How does a nanobody grip a helical surface that mixes oily patches with charges? On Csm2, a CRISPR system protein from Bacillota, aromatic rings lie close to glutamates and arginine, so a binder must bury the former while satisfying the latter.

The target sequence: MKKCVEKAEAVITSLQKNRIKGITTNKLRNLLSLTNFLFDMSRQEGDVLSEEMQERVAYTRMRFAYEAGRDQEVKEFIEKAELMTVMKAIGNSKSRLEQFCRYMESLVGFHKFYFESEGR

The starting nanobody: EVQLVESGGGLVQPGGSLRLSCTASGMISDIIAMGWYRQAPGNQRELAATIFALGRTKYADSVKGRFTISRDKNTVYLQMNSLKPEDTAVYYCHLYLLSEDLRLVDYWGQGTQVTVSS

Structure prediction before any mutation:
């Protein structure tokens, strides 16, 4: 399934057109760190996520909103990648949670490779 | 687990052309980018050309207009025209992918020598 990588490419390239440096690689990795363990924990879930797992996803979404509130570059990235919407759509679905985790890693991978020369 | 097989290097005169190819085989998951890096003696490895999943390309300034990268599934090609002695280097195929277990992994070919001299 290629949609995650292709969507990530489209998001990252749309940021380039403004010649404004968007979110740095470090800031993006900090966002990714908020999703650490979600993929690993999902392996112990059935197709319908437990209430505990759903609460962890909701907490992660709240942490993204917090980071968006404190940093304009992070806010613009979260909005362009539609991360609040994508996380809300997970609901109780293990499949959608795993797709979200794959999407996040795709964003990081493409961003790093495409913009590596801009970061330190 | 993933293997890259390169071909197409060699010796050419200035102004000549070569076409490099590289095929990835094995457990190929989501490809983020494929491309070619080059390394001349005494220098660091540098990007020559990259092609991304949606077909966008990036080139080093030193090769723009002379090199063309293209991809067909798991095979990447580098058409090198108007070759100059400065293009002499070992050219390495590069694959950057997202594995099924969500790891970002680089793979490199063994390298193929391109020599441009009269």
């Amino acid at each position: 399934m290629k949609k995650c990588v292709e969507k990530a490419e489209a998001v990252i390239t749309s940021l380039q057109k403004n010649r404004i440096k968007g979110i740095t690689t470090n800031k993006l990795r900090n966002l990714l760190s908020l999703t650490n363990f979600l993929f690993d924990m999902s392996r112990q879930e059935g197709d319908v996520l437990s209430e505990e797992m759903q609460e962890r996803v909701a907490y992660t979404r709240m942490r993204f909103a917090y980071e968006a509130g404190r940093d304009q570059e992070v806010k613009e990235f979260i909005e362009k990648a539609e991360l609040m919407t994508v996380m809300k759509a997970i609901g109780n679905s293990k499949s959608r949670l795993e797709q979200f985790c794959r999407y996040m890693e795709s964003l990081v991978g493409f961003h790093k490779f495409y913009f590596e020369s801009e970061g330190r | 687990e993933v293997q890259l097989v390169e071909s197409g290097g060699g010796l050419v005169q200035p102004g000549g052309s070569l076409r490099l190819s590289c095929t990835a085989s094995g457990m190929i998951s989501d490809i983020i980018a494929m491309g070619w890096y080059r390394q001349a003696p005494g220098n660091q490895r540098e990007l020559a050309a990259t092609i991304f999943a949606l077909g966008r390309t990036k080139y080093a300034d030193s090769v723009k207009g002379r090199f063309t990268i293209s991809r067909d599934k798991n095979t990447v090609y580098l058409q090198m025209n108007s070759l100059k002695p400065e293009d002499t280097a070992v050219y390495y195929c590069h694959l950057y992918l997202l594995s099924e277990d969500l790891r970002l992994v680089d793979y490199w070919g063994q390298g193929t020598q391109v020599t441009v001299s009269s």

Every structure and binding outcome here comes from a computer prediction, with nothing measured at the bench. Numbering is sequential along each chain, rather than by an antibody scheme. Substitutions are always in the binder, and each design is built on and compared with the running best.

## Valine at 29

Binder Ser29, in CDR1, has no steady target contact. Does Ser29Val diminish predicted binding? No, it is about the same, so the starting design stays. Valine only grazes target Met1 and Arg102, probably too lightly to matter.

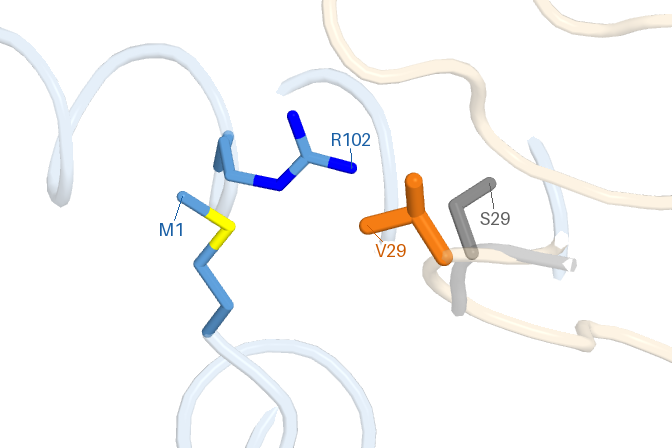
Ser29Val near target Met1 and Arg102, with the old side chain gray, the new one orange and target residues blue. In every panel, a dashed line is a polar contact in that particular model; some don't hold up in repeat predictions, and the text doesn't count them.

## Valine at 32

Ile32, also in CDR1, rests against target Gly109 and Phe110. Would I regret ordering Ile32Val? Probably: predicted binding is far worse, with no reliable pose. Glycine leaves a hollow on a helix, and isoleucine's extra carbon may be needed to fill it.

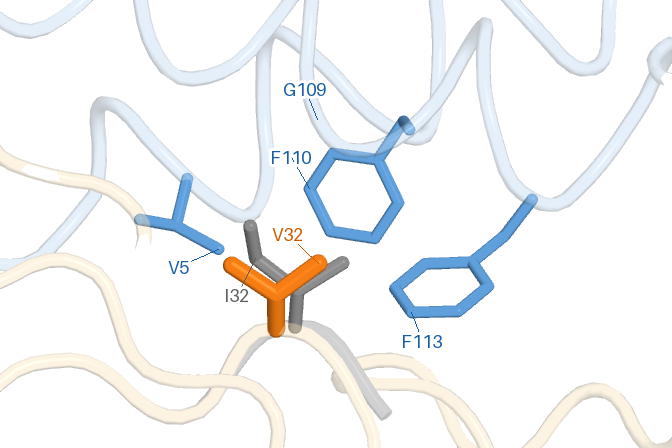
Ile32Val with target Val5, Gly109, Phe110 and Phe113.

## Isoleucine at 29

True or false: Ser29Ile, at that same unengaged serine, loosens predicted binding. False; it tightens it, and becomes the running best. Isoleucine settles against target Met1, plausibly reaching a greasy surface that valine only brushes.

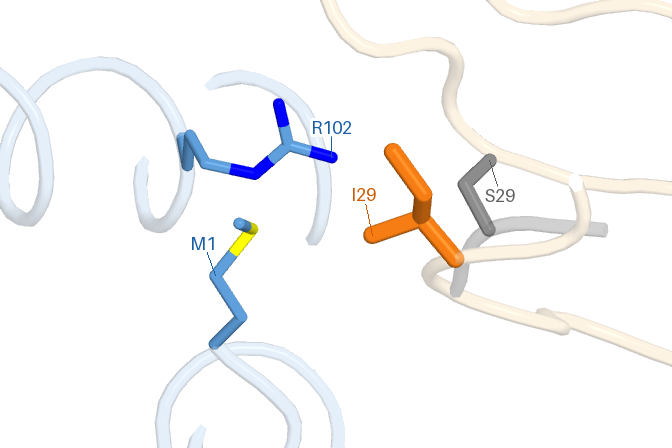
Ser29Ile beside target Met1 and Arg102.

## Isoleucine at 30

CDR1's Asp30 touches target Met1 and Val5 and forms a salt bridge with Arg102. Does Asp30Ile make the binder less sticky in the model? Yes, much less, and its placement becomes uncertain. Losing the arginine's charge partner is the likely cause.

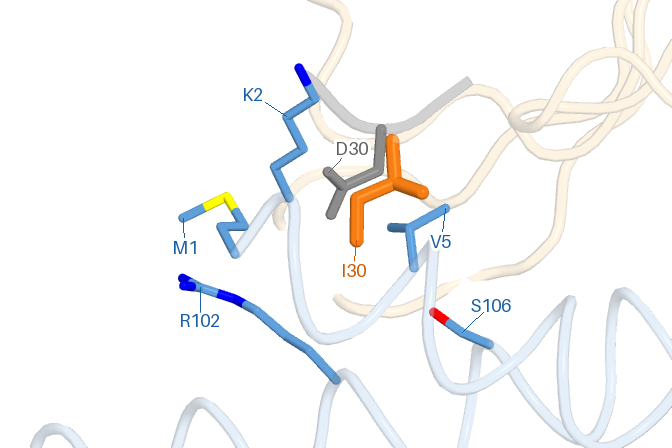
Asp30Ile among target Met1, Lys2, Val5, Arg102 and Ser106.

## Tryptophan at 96

Tyr96, in CDR3, lies against target Gly109 and Phe113. Is predicted binding preserved, improved or reduced by Tyr96Trp? Sharply reduced, with no convincing complex. The double ring may be too bulky so near the helix.

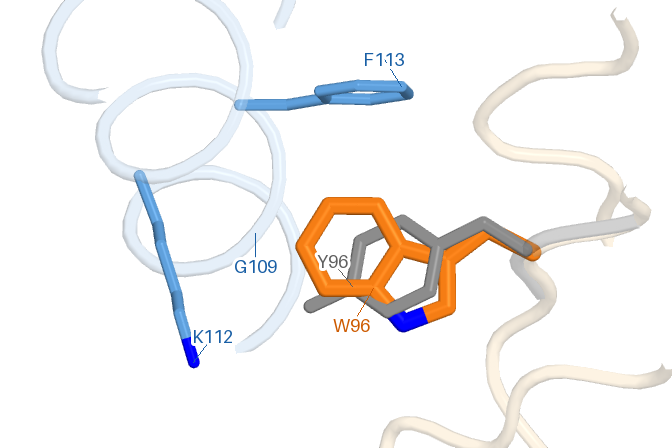
Tyr96Trp with target Gly109, Lys112 and Phe113.

## Positions 52 and 101

CDR2's Phe52 nestles among target Phe110, Phe113 and Tyr114, while CDR3's Asp101 skims Phe39 and Arg43. Say I introduce Phe52Leu and Asp101Gly: what happens? Predicted binding decreases. Leucine keeps the aromatic partners and adds target Glu9, while glycine only brushes Phe39. These contacts don't explain the drop.

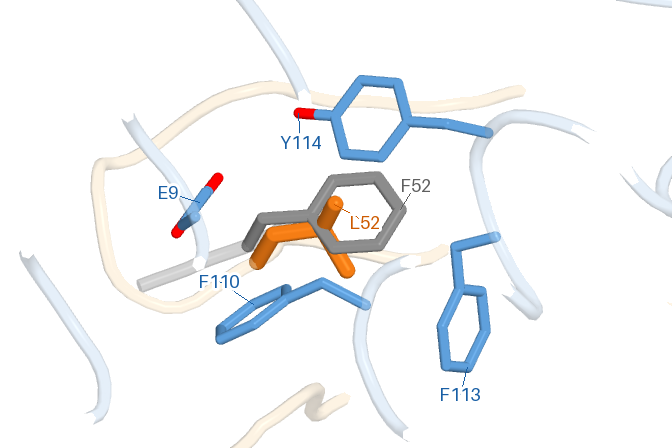
Phe52Leu with target Glu9, Phe110, Phe113 and Tyr114.

## Positions 30, 96 and 98

Asp30 pairs with target Arg102, Tyr96 covers Gly109 and Phe113, and CDR3's Leu98 touches Arg102 and Glu105. Do Asp30Ser, Tyr96Gly and Leu98Ala diminish modelled binding? Yes, greatly, leaving no trustworthy pose. Charge and packing are removed together, so no single substitution can be blamed.

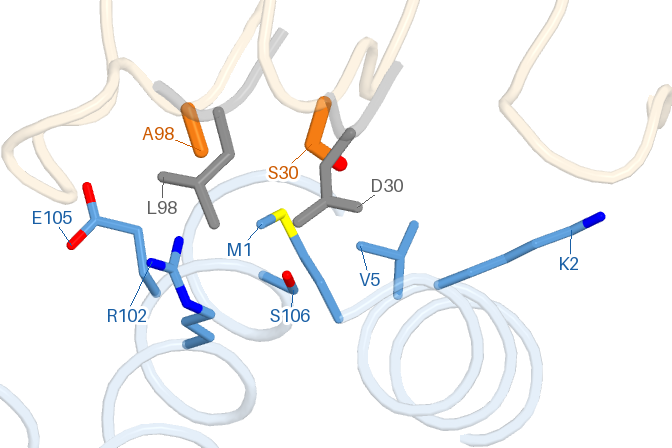
Asp30Ser and Leu98Ala with target Met1, Lys2, Val5, Arg102, Glu105 and Ser106.

## Positions 52, 94 and 96

Binder Phe52, His94 and Tyr96 all touch target Phe113. Would I regret ordering Phe52Tyr, His94Tyr and Tyr96Trp together? Probably: predicted binding falls steeply, and the docking is unresolved. Tyr96Trp does this alone, so we learn little about the other two.

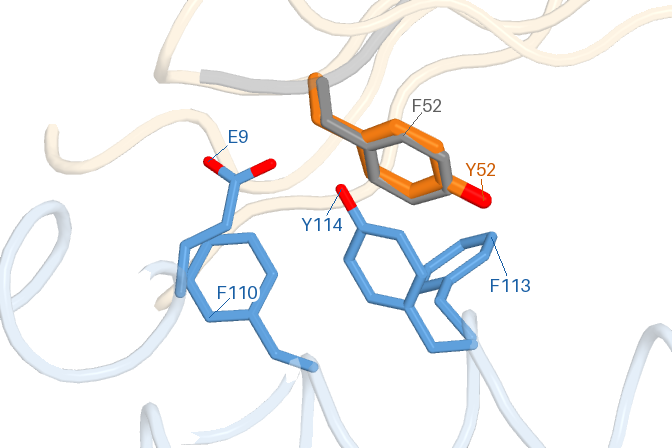
Phe52Tyr with target Glu9, Phe110, Phe113 and Tyr114.

## Positions 98, 99 and 104

In CDR3, Leu98 and Ser99 make backbone hydrogen bonds to target Arg102, and Leu104 covers Val108 and Gly109. True or false: Leu98Tyr, Ser99Ala and Leu104Arg weaken predicted binding. True, severely, and no dependable pose emerges. Crowding, or a charge on a nonpolar patch, could be responsible.

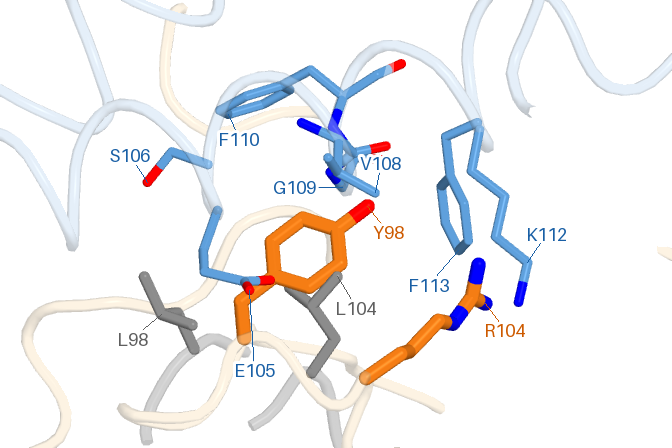
Leu98Tyr and Leu104Arg, overlaid on the earlier design's pose, with target Glu105, Ser106, Val108, Gly109, Phe110, Lys112 and Phe113.

## Glycine at 102

Binder Leu102, in CDR3, contacts target Phe39, Cys101, Arg102 and Glu105. Does Leu102Gly make it less sticky in the model? No, about equally sticky, and the running best stands. Glycine merely skims target Arg102 and Glu105, suggesting that leucine's packing contributes little overall.

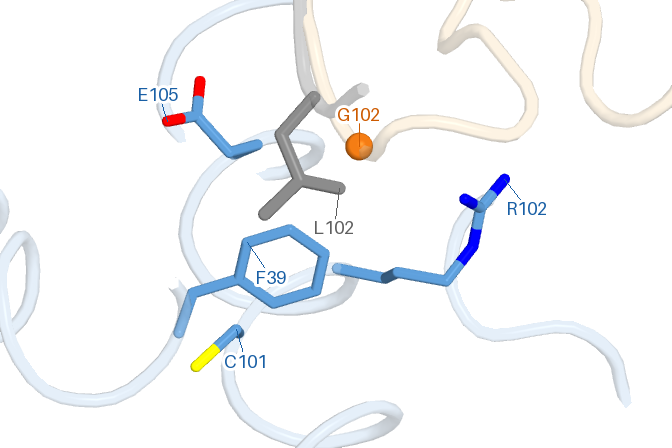
Leu102Gly with target Phe39, Cys101, Arg102 and Glu105.

## Positions 52, 98 and 102

Phe52 sits in the target's aromatic cluster, while Leu98 and Leu102 both touch its Arg102 and Glu105. Is predicted binding preserved, improved or reduced by Phe52Leu, Leu98Val and Leu102Gly? Improved, and all three carry forward.

Leu52 and Val98 keep their predecessors' contacts, while Gly102 touches only lightly. Binder Ile32 gains target Ser106 and Gly109, and Tyr96 gains Lys112, though His94 leaves Phe113. Smaller side chains may let the loops reseat, but the credit belongs to the combination.

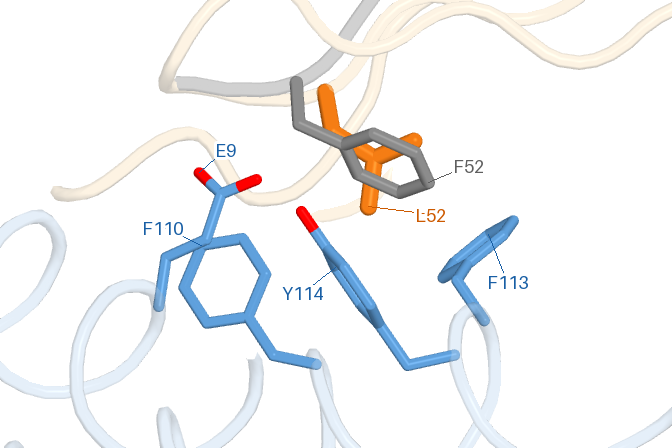
Phe52Leu against target Glu9, Phe110, Phe113 and Tyr114.

## Asparagine at 52

Leu52 now lies among target Phe110, Phe113 and Tyr114. If I introduce Leu52Asn, what happens? Predicted binding plunges, and the model cannot place the binder confidently. Asparagine is similar in size, which points to the cost of burying a polar amide among rings.

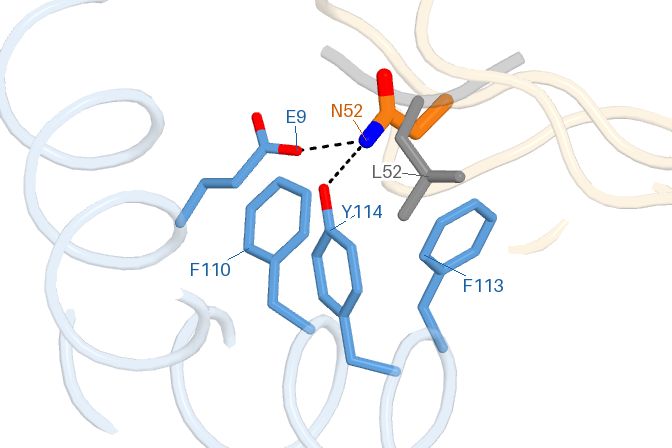
Leu52Asn with target Glu9, Phe110, Phe113 and Tyr114.

## Asparagine at 96

Tyr96 spans target Gly109, Lys112 and Phe113. Is modelled binding diminished with Tyr96Asn? Yes. Asparagine retains only Phe113, and binder Leu52 loses target Phe110. Taken with the tryptophan result, this suggests a space suited to a single ring.

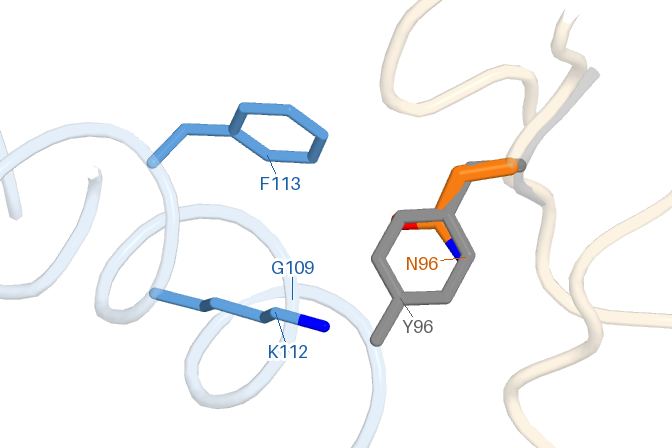
Tyr96Asn beside target Gly109, Lys112 and Phe113.

## Positions 32 and 56

Ile32 contacts target Ser106, Gly109 and Phe110; CDR2's Arg56 hydrogen-bonds to Gln16 and leans on Tyr114. Would I regret ordering Ile32Phe with Arg56Met? Probably: predicted binding is much worse, with no credible pose. Phenylalanine may overfill the hollow, though methionine also gives up hydrogen bonding.

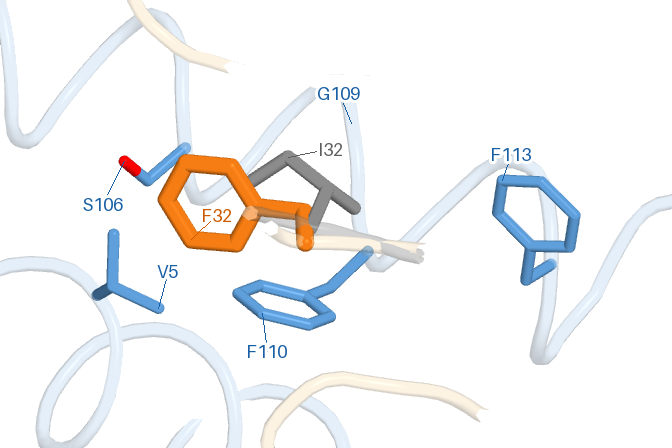
Ile32Phe, overlaid on the earlier design's pose, with target Val5, Ser106, Gly109, Phe110 and Phe113.

## Asparagine at 56

Arg56 still reaches target Gln16 and Tyr114. True or false: Arg56Asn is predicted to bind less tightly. False; it binds more tightly in the model and becomes the running best. Asparagine hydrogen-bonds to target Glu9 and Tyr114, while binder Leu54 gains Ala10 and Lys58 gains Phe113. The short amide seems to tie together two neighboring target helices.

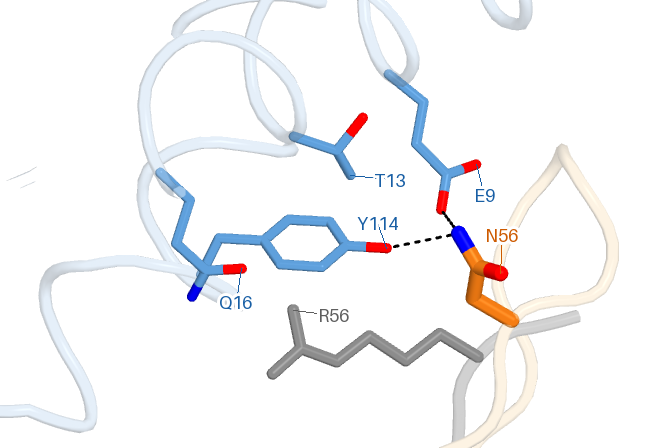
Arg56Asn with target Glu9, Thr13, Gln16 and Tyr114.

## Positions 52, 98 and 99

Leu52 contacts the target's aromatic cluster, and the backbones of Val98 and Ser99 bond to its Arg102. Do Leu52Ser, Val98Ser and Ser99Ala make the binder less sticky in the model? Yes, far less. Ser52 swaps aromatic packing for a hydrogen bond to target Glu9, and both backbone bonds to Arg102 vanish. One new polar contact apparently cannot repay those losses.

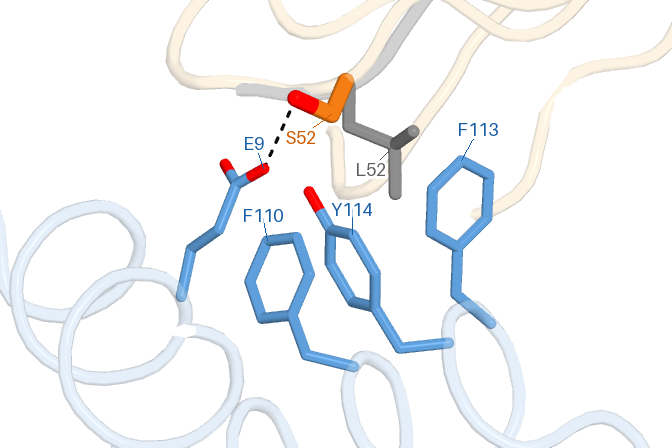
Leu52Ser among target Glu9, Phe110, Phe113 and Tyr114.

## Positions 28 and 101

CDR1's Ile28 has no steady contact, and Asp101 now forms a salt bridge with target Arg43. Is predicted binding preserved, improved or reduced by Ile28Val and Asp101Gly? Improved, and both are kept.

Val28 stays off the target and Gly101 grazes its Phe39, while binder Leu104 gains a backbone hydrogen bond to target Glu105. Glycine may let CDR3 relax, but neither substitution is isolated. Asp101Gly and Phe52Leu fared worse as a pair earlier, so context seems to matter.

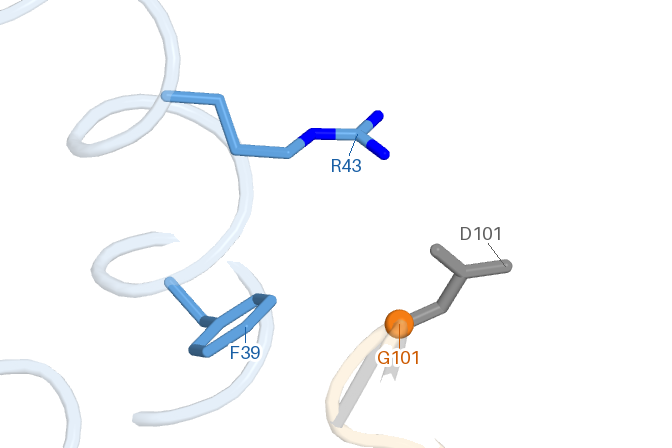
Asp101Gly near target Phe39 and Arg43.

## Tyrosine at 30

Asp30 touches target Val5 and pairs with Arg102. Suppose I introduce Asp30Tyr: what happens? Predicted binding decreases. Tyrosine lies against target Met1, Val5 and Arg102, but the salt bridge goes, as do the backbone bonds from binder Val98 and Ser99. Aspartate may hold the arginine in position for CDR3.

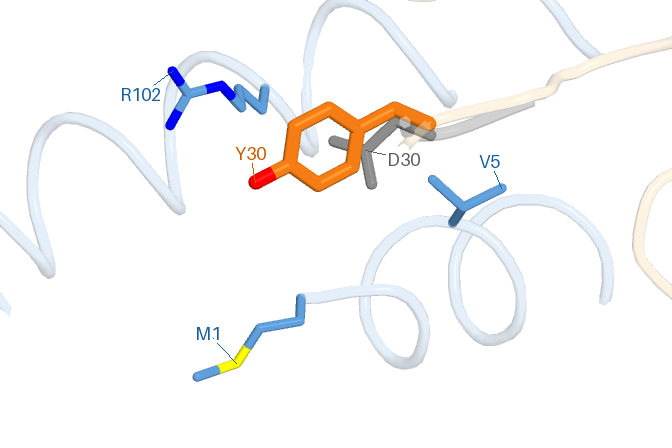
Asp30Tyr with target Met1, Val5 and Arg102.

## Positions 31, 53 and 99

CDR1's Ile31 brushes target Val5, CDR2's Ala53 touches Phe110 and bonds through its backbone to Glu9, and Ser99 bonds to Arg102. Do Ile31Val, Ala53Ser and Ser99Thr diminish predicted binding? Yes. Those contacts survive and Ser53 adds a hydrogen bond to target Glu9, though binder Arg103 loses target Asn36. The contacts offer no clear explanation.

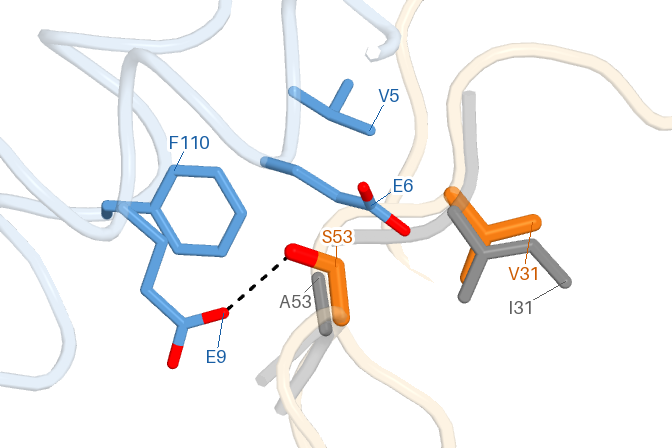
Ala53Ser and Ile31Val with target Val5, Glu6, Glu9 and Phe110.

## What the target wants

The overall best carries Ile28Val, Ser29Ile, Phe52Leu, Arg56Asn, Leu98Val, Asp101Gly and Leu102Gly. It is predicted to bind far better than the start, with a confidently modelled interface.

Its sequence: EVQLVESGGGLVQPGGSLRLSCTASGMVIDIIAMGWYRQAPGNQRELAATILALGNTKYADSVKGRFTISRDKNTVYLQMNSLKPEDTAVYYCHLYLVSEGGRLVDYWGQGTQVTVSS

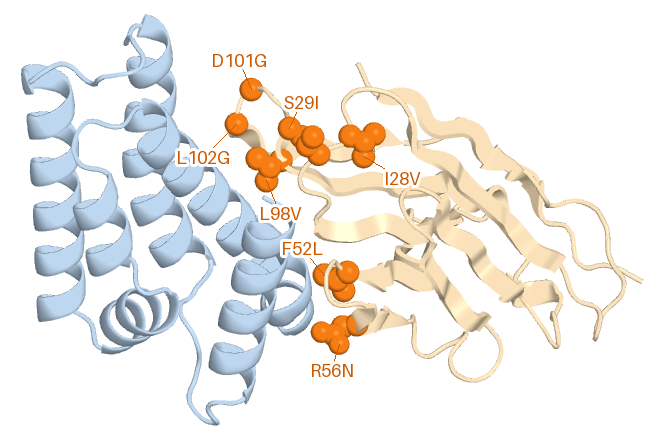
The final complex, with target pale blue, binder pale orange and side chains that differ from the start as orange spheres.

The predictions favor closely fitted side chains over target Gly109, Phe110 and Phe113: isoleucine at binder position 32, a nonpolar residue such as leucine at 52, and tyrosine at 96. Around that core, they favor Asp30 and the backbone of 98 and 99 holding target Arg102, with Asn56 and the backbone of 53 and 54 engaging target Glu9. At the edges, isoleucine suits 29, and glycine is accommodated at 101 and 102.

They argue against making 52 polar, shrinking 32, enlarging or shrinking 96, and trading the charge at 30 for extra packing.